Mutating a nanobody against a bacterial DUF4911 domain-containing protein

The target was a DUF4911 domain-containing protein from bacteria: MREIKARIILLKLPVPKIGLFTALMDGSGRNAVVRTKEKKKDLVYVIATPDTYERTLEVLNYIKRHIPELEILGEVSSEELDIG

The starting design was a 125-residue nanobody: QVQLVESGGGSVQAGGSLRLSCAASGKFSELKTMGWFRQAPGKEREGVAALLLKFGWTYYADSVKGRFTVSLDNAKNTVYLQMNSLKPEDTALYYCAASKEFTLSLTDLENWDYWGQGTQVTVSA

In silico complex, binder last:
């Protein structure tokens, strides 16, 4: 049995750009799941697997060219997702 | 195998600036992330700043954002830490570190494969 741990990237971007961000993520393949943080509207989680993590970083790099305001804040644990 | 050598440490008064350098030798092509950590007397080693080499992305501990800048000279395989508006609480032994993986975590020290010996930064009031 292999253990699969999510690789979760926390981002910040302007609220009006979240729709564009999501569309760009969806259009690049199914590398990661996008989820807004419930209590901070300008914060977004990008949820990848170990297998898709590096591809997801490449996609985020591409998206930064189109949304220069995008900030990559760091990697967070799955426990943070459970809190919201 | 990679070796990391720090330089540029020293003593400075509060409000001053220093620039640390970290030269990497050996198999530089296997590195994906380089960064800076620090350890003050009696405290745990903490992450300061990092740079993802392929993407040029930088990230910082909250305590240093806006004051410290990490950068890369790719031709010299050297990462710098420019430290401005220094405070006495920045006093620490500063370590260069490198990872064979893309890491966005300054807290998971196991993700960092190579470490330098450290260079001392002392900031007097």
């Amino acid at each position: 049995m292999r253990e699969i741990k999510a690789r979760i990237i926390l981002l910040k971007l302007p609220v009006p750009k979240i729709g564009l961000f999501t569309a760009l993520m969806d259009g690049s393949g199914r590398n990661a799941v996008v989820r807004t943080k419930e209590k901070k509207k300008d914060l977004v989680y990008v949820i990848a697997t170990p297998d898709t993590y590096e591809r997801t970083l490449e996609v985020l790099n591409y998206i930064k060219r189109h949304i220069p305001e995008l900030e990559i804040l760091g990697e967070v644990s799955s426990e943070e997702l459970d809190i919201g | 195998q990679v070796q990391l050598v720090e330089s540029g440490g020293g003593s400075v008064q509060a409000g001053g600036s220093l620039r640390l350098s970290c030269a990497a030798s050996g198999k530089f092509s296997e590195l994906k992330t380089m960064g800076w950590f620090r350890q003050a007397p009696g405290k745990e080693r903490e992450g300061v700043a990092a740079l993802l080499l392929k993407f040029g992305w930088t990230y910082y501990a909250d305590s240093v954002k806006g004051r410290f800048t990490v950068s890369l000279d790719n031709a010299k395989n050297t990462v710098y830490l420019q430290m401005n508006s220094l405070k006495p609480e920045d006093t620490a032994l500063y370590y260069c570190a490198a990872s064979k993986e893309f890491t966005l975590s300054l807290t998971d020290l196991e993700n960092w494969d190579y470490w330098g010996q450290g260079t001392q930064v002392t900031v007097s009031a």

Residues are numbered sequentially along each chain, not by an antibody scheme. All structures and outcomes here are predictions, with no affinity measurements behind them.

The nanobody began against a helix and a strand of the target. Its K32 (CDR1) and K54 (CDR2) formed salt bridges with target E54 and E58, respectively. In CDR2, F55 lay against target L57, E58 and N61, while W57 covered target L57, L60, N61, K64 and I72 and hydrogen-bonded to N61. In CDR3, F102 rested on target E54 and L57, and L104 met target I9, I72, G74 and E75, pairing backbones with E75. This design served as the first lead, and all mutations were in the nanobody.

1. W57I left the modelled interaction about as strong as before. Isoleucine kept only target I72 from the tryptophan's broad footprint and could not hydrogen-bond to N61. New contacts, including a salt bridge from nanobody K65 to target E71, may have compensated. The mutation was not kept.

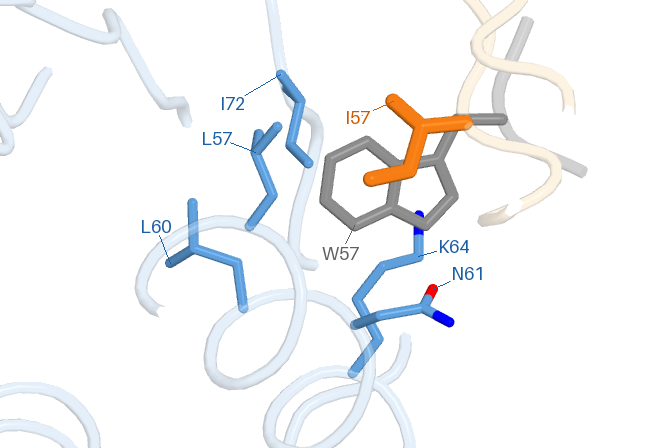
W57I beside target L57, N61 and I72, with the old side chain gray, the new one orange and target residues blue. In every panel, a dashed line is a polar contact in that particular model; a bond that most other predictions lack is treated as absent in the text.

2. With F55H, the modelled interaction got weaker. Histidine still touched target L57 and E58 but lost N61, and nanobody W57 lost its hydrogen bond to that residue too. A smaller, more polar ring probably covered the helix less well, and F55 stayed.

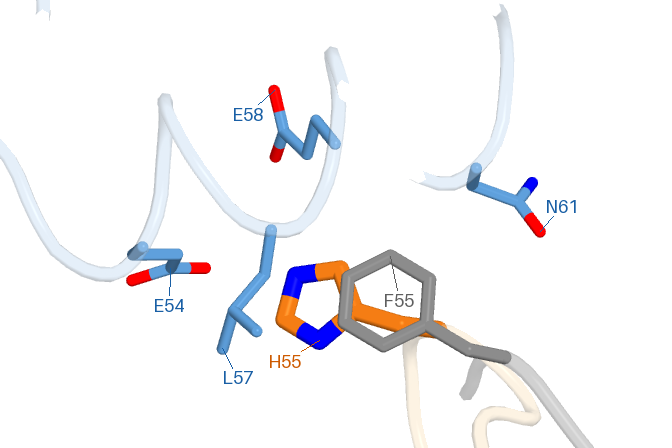
F55H near target L57, E58 and N61.

3. F55L with W57Y was strongly disfavored by the calculation. No reliable binding arrangement emerged, so new contacts could not be read. Shrinking both side chains that lay over target L57 and N61 may have removed too much packing.

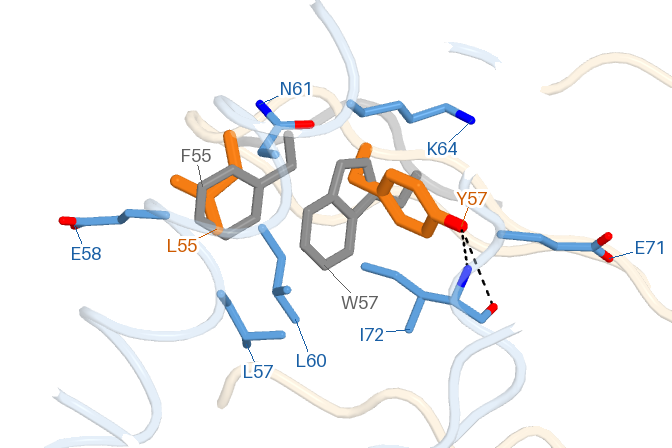
F55L and W57Y with target L57, N61, K64 and I72.

4. F102A improved the modelled interface. The ring's packing against target E54 and L57 gave way to a hydrogen bond from the alanine backbone to target Y53, and nanobody K65 gained a salt bridge with target E71. Removing bulk may have let CDR3 settle more comfortably. This candidate became the current lead.

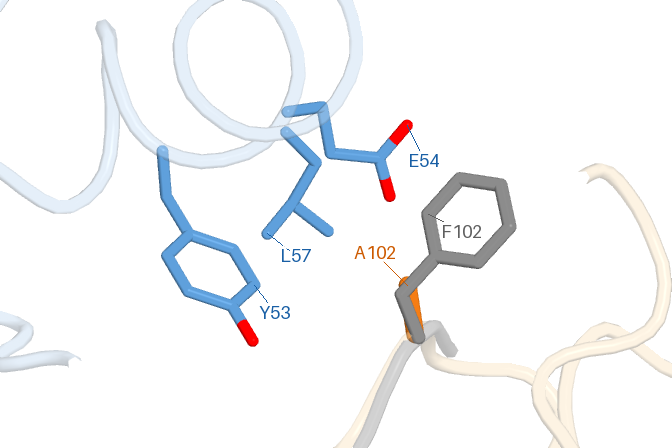
F102A beside target Y53, E54 and L57.

5. K54R and N111K together made the modelled interaction stronger. Arginine kept the salt bridge to target E58 and also packed against it. In CDR3, N111 had made no steady contact, and its replacement put a positive charge near target R7, normally a liability, although nanobody E101 now paired with R7. The two effects could not be separated, and both mutations were carried forward.

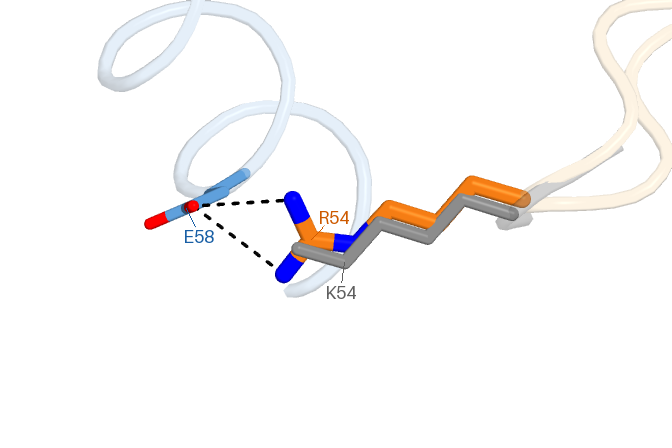
K54R next to target E58.

6. Under S105L, the modelled interface deteriorated sharply. The CDR3 serine had only grazed target E75, whereas leucine pressed against E75 and V76 as nanobody L104 lost target I9. The added bulk may have displaced its neighbor, and the mutation was dropped.

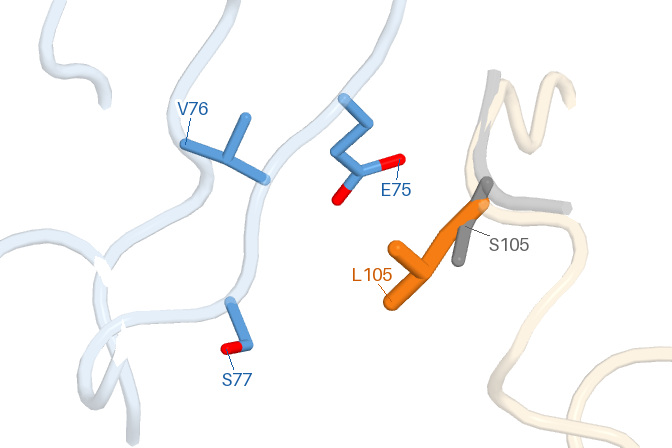
S105L with target E75, V76 and S77.

7. S105N was disfavored by the calculation. Asparagine made fuller contact with target E75 than serine had, to no benefit. Since a polar and a hydrophobic replacement had both fared worse, size seemed a likelier problem than polarity.

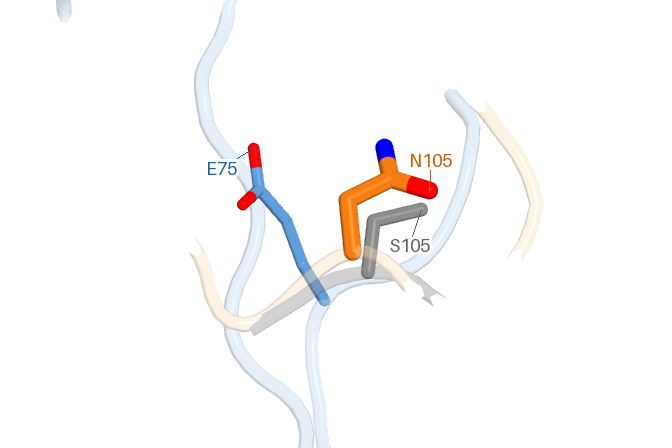
S105N next to target E75.

8. The combination of L52N, Y59H and A102L was favored by the calculation, and the nanobody shifted on the target. In CDR2, position 52 gave up a faint contact with target L57, while H59 hydrogen-bonded to target E71 and lay against L73, where tyrosine had only brushed the strand. Position 102 traded its bond to target Y53 for backbone pairing with E75, and nanobody L104 now paired with target L73. Nanobody R54 reached both target E54 and E58, while K32 and E101 lost their salt bridges. No single mutation could be credited, and all three entered the current lead.

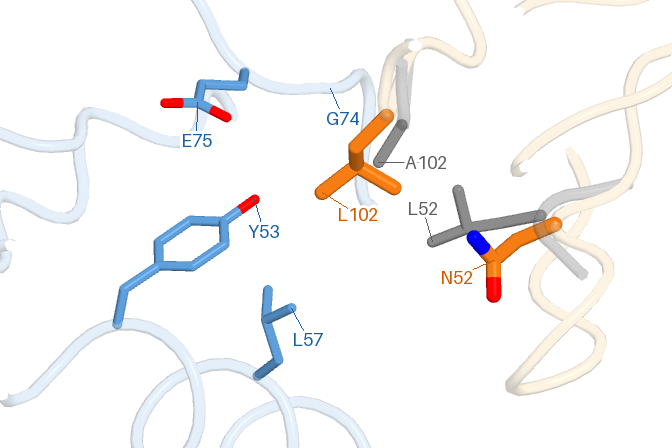
A102L and L52N with target Y53, L57 and E75, the old binder overlaid on the new pose.

9. The modelled interaction weakened with K111I. In the current lead, the lysine donated a hydrogen bond to the backbone of target E75. Isoleucine has no side-chain donor and found no lasting contact, which probably explained the loss. K111 stayed.

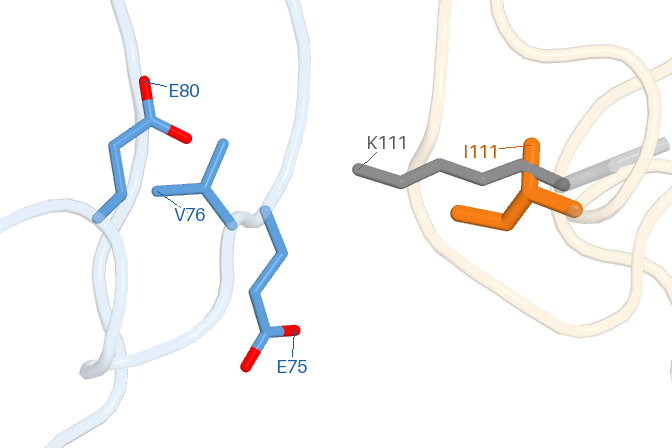
K111I near target E75, V76 and E80.

10. F55M plus T103G made the modelled interaction much weaker, leaving no dependable pose. F55 had covered target L57 and N61, and T103 in CDR3 had skimmed target L73 and G74. Losing the flat ring or loosening the loop with glycine could each have contributed.

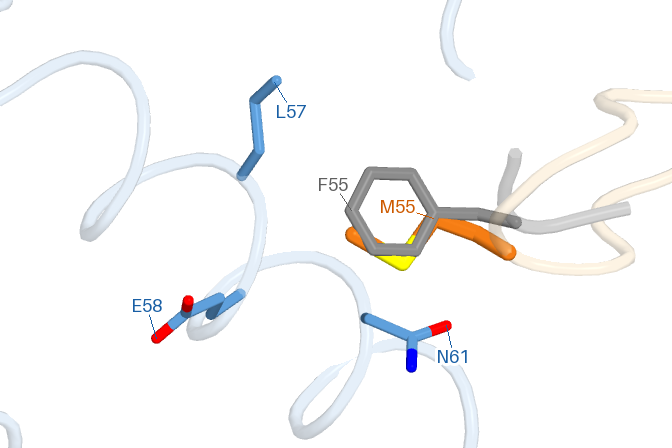
F55M beside target L57, E58 and N61.

11. With W57S and L104I, the modelled interface deteriorated greatly and the nanobody moved. Serine abandoned target N61 and K64, instead bonding to the backbone of I72 and touching L73. I104 met target L10, L73, G74 and V76, and its backbone partner switched from L73 to E75. Nanobody F55 lost target N61, and H59 lost E71 and L73. The new contacts apparently could not replace the old grip on helix and strand.

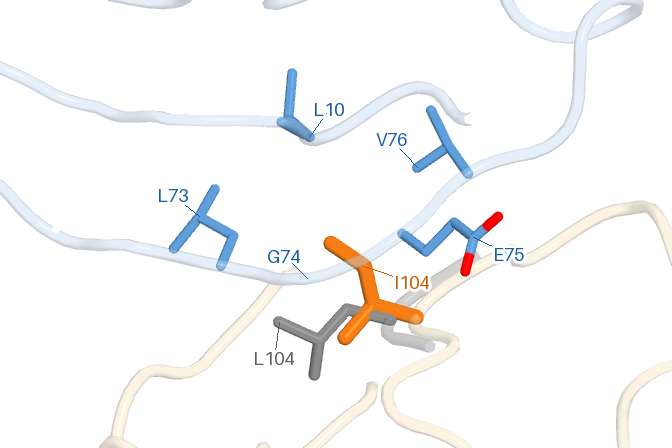
L104I with target L10, L73, E75 and V76, the old binder overlaid on the new pose.

12. The reversion R54K was heavily disfavored by the calculation. Arginine had bridged target E54 and E58, but lysine reached only E58. The charge was unchanged, so arginine's longer reach and broad guanidinium group probably mattered in this pose. R54 was retained.

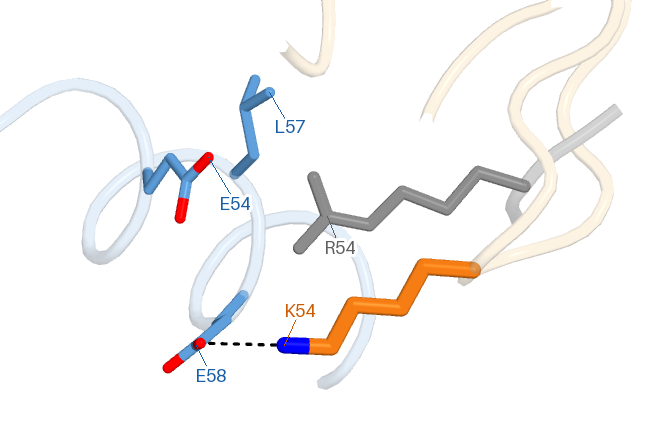
R54K near target E54, L57 and E58.

13. F55H combined with L102T gave a much weaker modelled interaction. With no trustworthy pose, the fate of the packing on target L57 and N61 and the backbone bond to E75 was unknown. F55H had already cost something alone in an earlier lead, but threonine's share remained unclear.

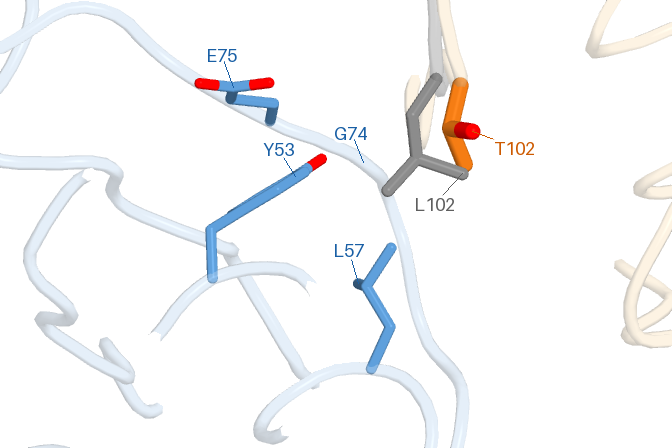
L102T with target Y53, L57 and E75, the variant overlaid on the earlier design's pose.

14. The calculation disfavored T103S with S105Y. Position 103 still only brushed target L73 and G74. Tyrosine kept the backbone bond that S105 now made to target L73 and added packing on L10 and L73. The contacts did not explain the decline, although enlarging position 105 had again failed to help.

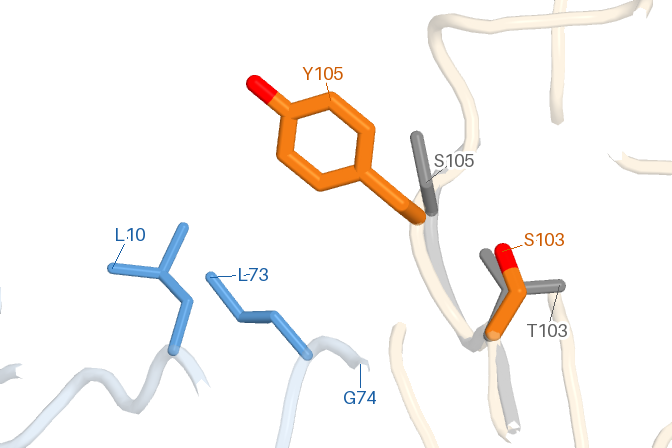
S105Y and T103S beside target L10, L73 and G74.

15. R54N and L104K caused a steep deterioration of the modelled interface, and no credible pose remained. Asparagine removed the charge that had paired with target E54 and E58, while lysine introduced one where leucine had nestled against target I72 and L73. Either could have been costly.

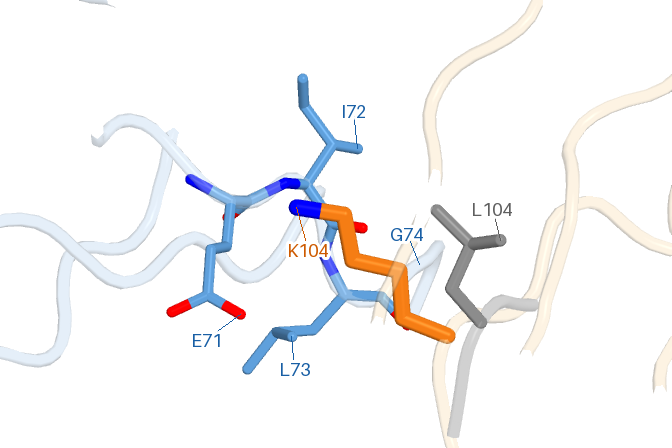
L104K with target E71, I72 and L73, the variant overlaid on the earlier design's pose.

16. For F55V, L104M and S105T, the modelled interaction became far weaker. The candidate could not be placed with confidence. It altered both the ring on target L57 and N61 and the residues paired with target L73, so the loss could not be traced to one site.

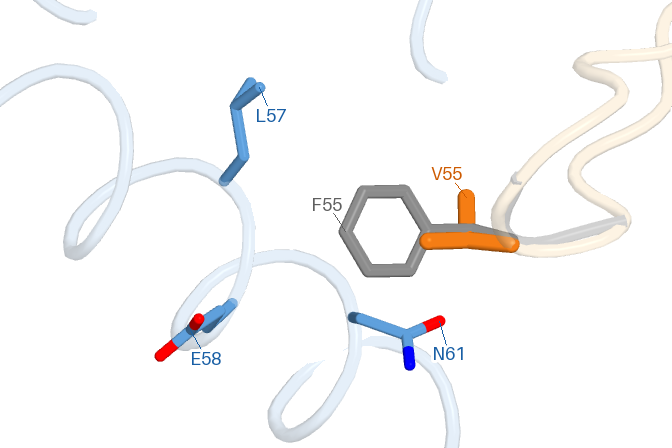
F55V with target L57, E58 and N61, the variant overlaid on the earlier design's pose.

17. L102H was strongly disfavored by the calculation. Histidine lay against target Y53 and L57, and the backbone bond to target E75 disappeared. As with the original phenylalanine, a ring here settled on the helix, perhaps at the expense of pairing with the strand. L102 stayed.

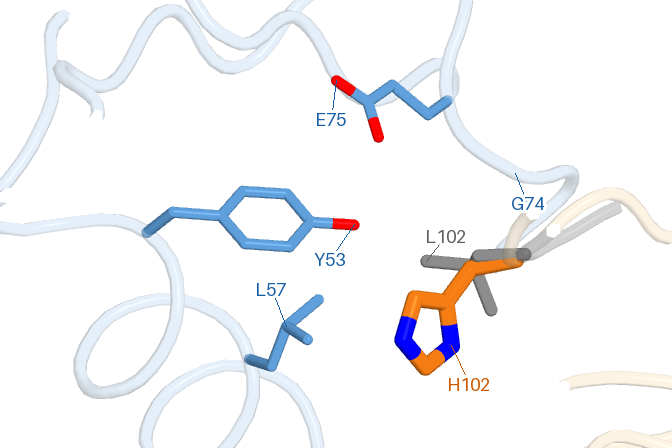
L102H among target Y53, L57, G74 and E75.

18. T103V made the modelled interface deteriorate severely, and the pose changed. Valine lost even the threonine's light touch on target L73 and G74. Nanobody K32 and E101 regained their salt bridges, but H59 left target E71 and L73, and L102 lost its bond to E75. Valine is close to threonine in shape, so the hydroxyl may have helped to organize the loop.

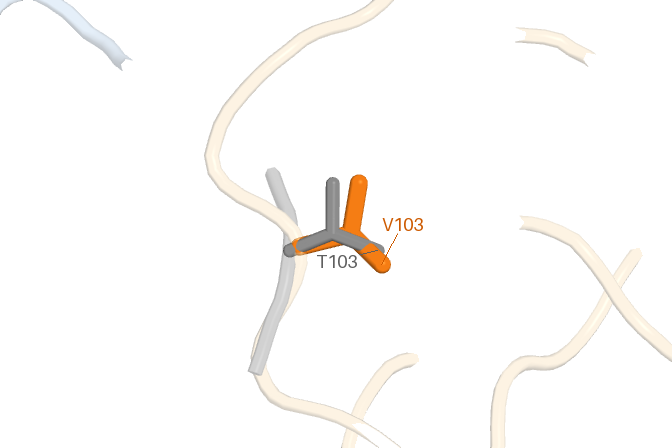
T103V, with the old binder overlaid on the new pose and no target residue close enough to draw.

19. The modelled interaction was much weaker with F55L, L102W and L104I, which yielded no convincing pose. These mutations changed the residue covering target L57 and N61 along with residues that paired with target E75 and L73. Their separate effects were unresolved, and none was kept.

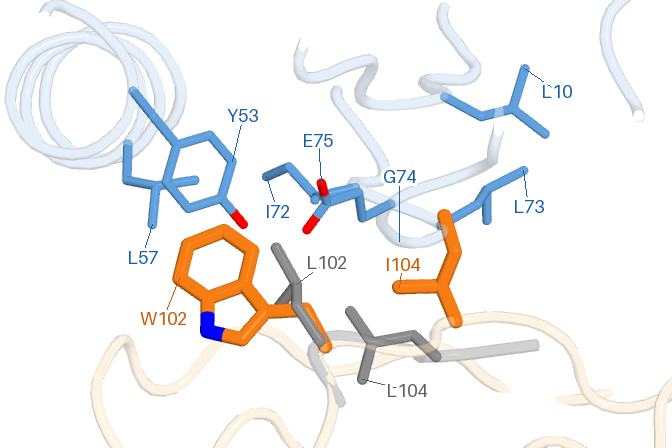
L104I and L102W with target Y53, L57, L73 and E75, the variant overlaid on the earlier design's pose.

The best design was candidate 8, which differed from the start by L52N, K54R, Y59H, F102L and N111K. The calculation favored it over the starting design by a wide margin, although its interface was predicted with only moderate confidence.

Its sequence was: QVQLVESGGGSVQAGGSLRLSCAASGKFSELKTMGWFRQAPGKEREGVAALNLRFGWTHYADSVKGRFTVSLDNAKNTVYLQMNSLKPEDTALYYCAASKELTLSLTDLEKWDYWGQGTQVTVSA

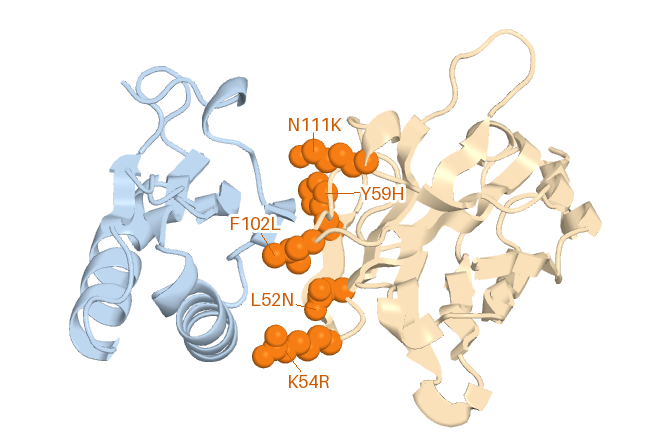
The final complex, with the target pale blue, the binder pale orange and side chains that differ from the start as orange spheres.

On the target's helix, the predictions favored arginine at nanobody position 54 to span E54 and E58, and phenylalanine at 55 to cover L57 and N61. Nanobody W57 linked target N61 and K64 to I72, although isoleucine did about as well in the starting design. Along the target's strand, the favored arrangement had nanobody H59 bonding to E71, L102 pairing backbones with E75, and L104 and S105 pairing with L73. It also used hydrophobic packing from nanobody L104 on target I72 and L73, and a side-chain donor, K111, for the backbone of target E75.

The predictions argued against rings at nanobody position 102, anything larger than serine at 105, and hydrophobic replacements for T103 or K111. Every candidate that replaced F55 also fared worse, though most carried other mutations. Extra side-chain contact was no guarantee of a stronger modelled interaction: the calculation favored a nanobody that held the helix through CDR2 while CDR3 kept its backbone bonds to the strand.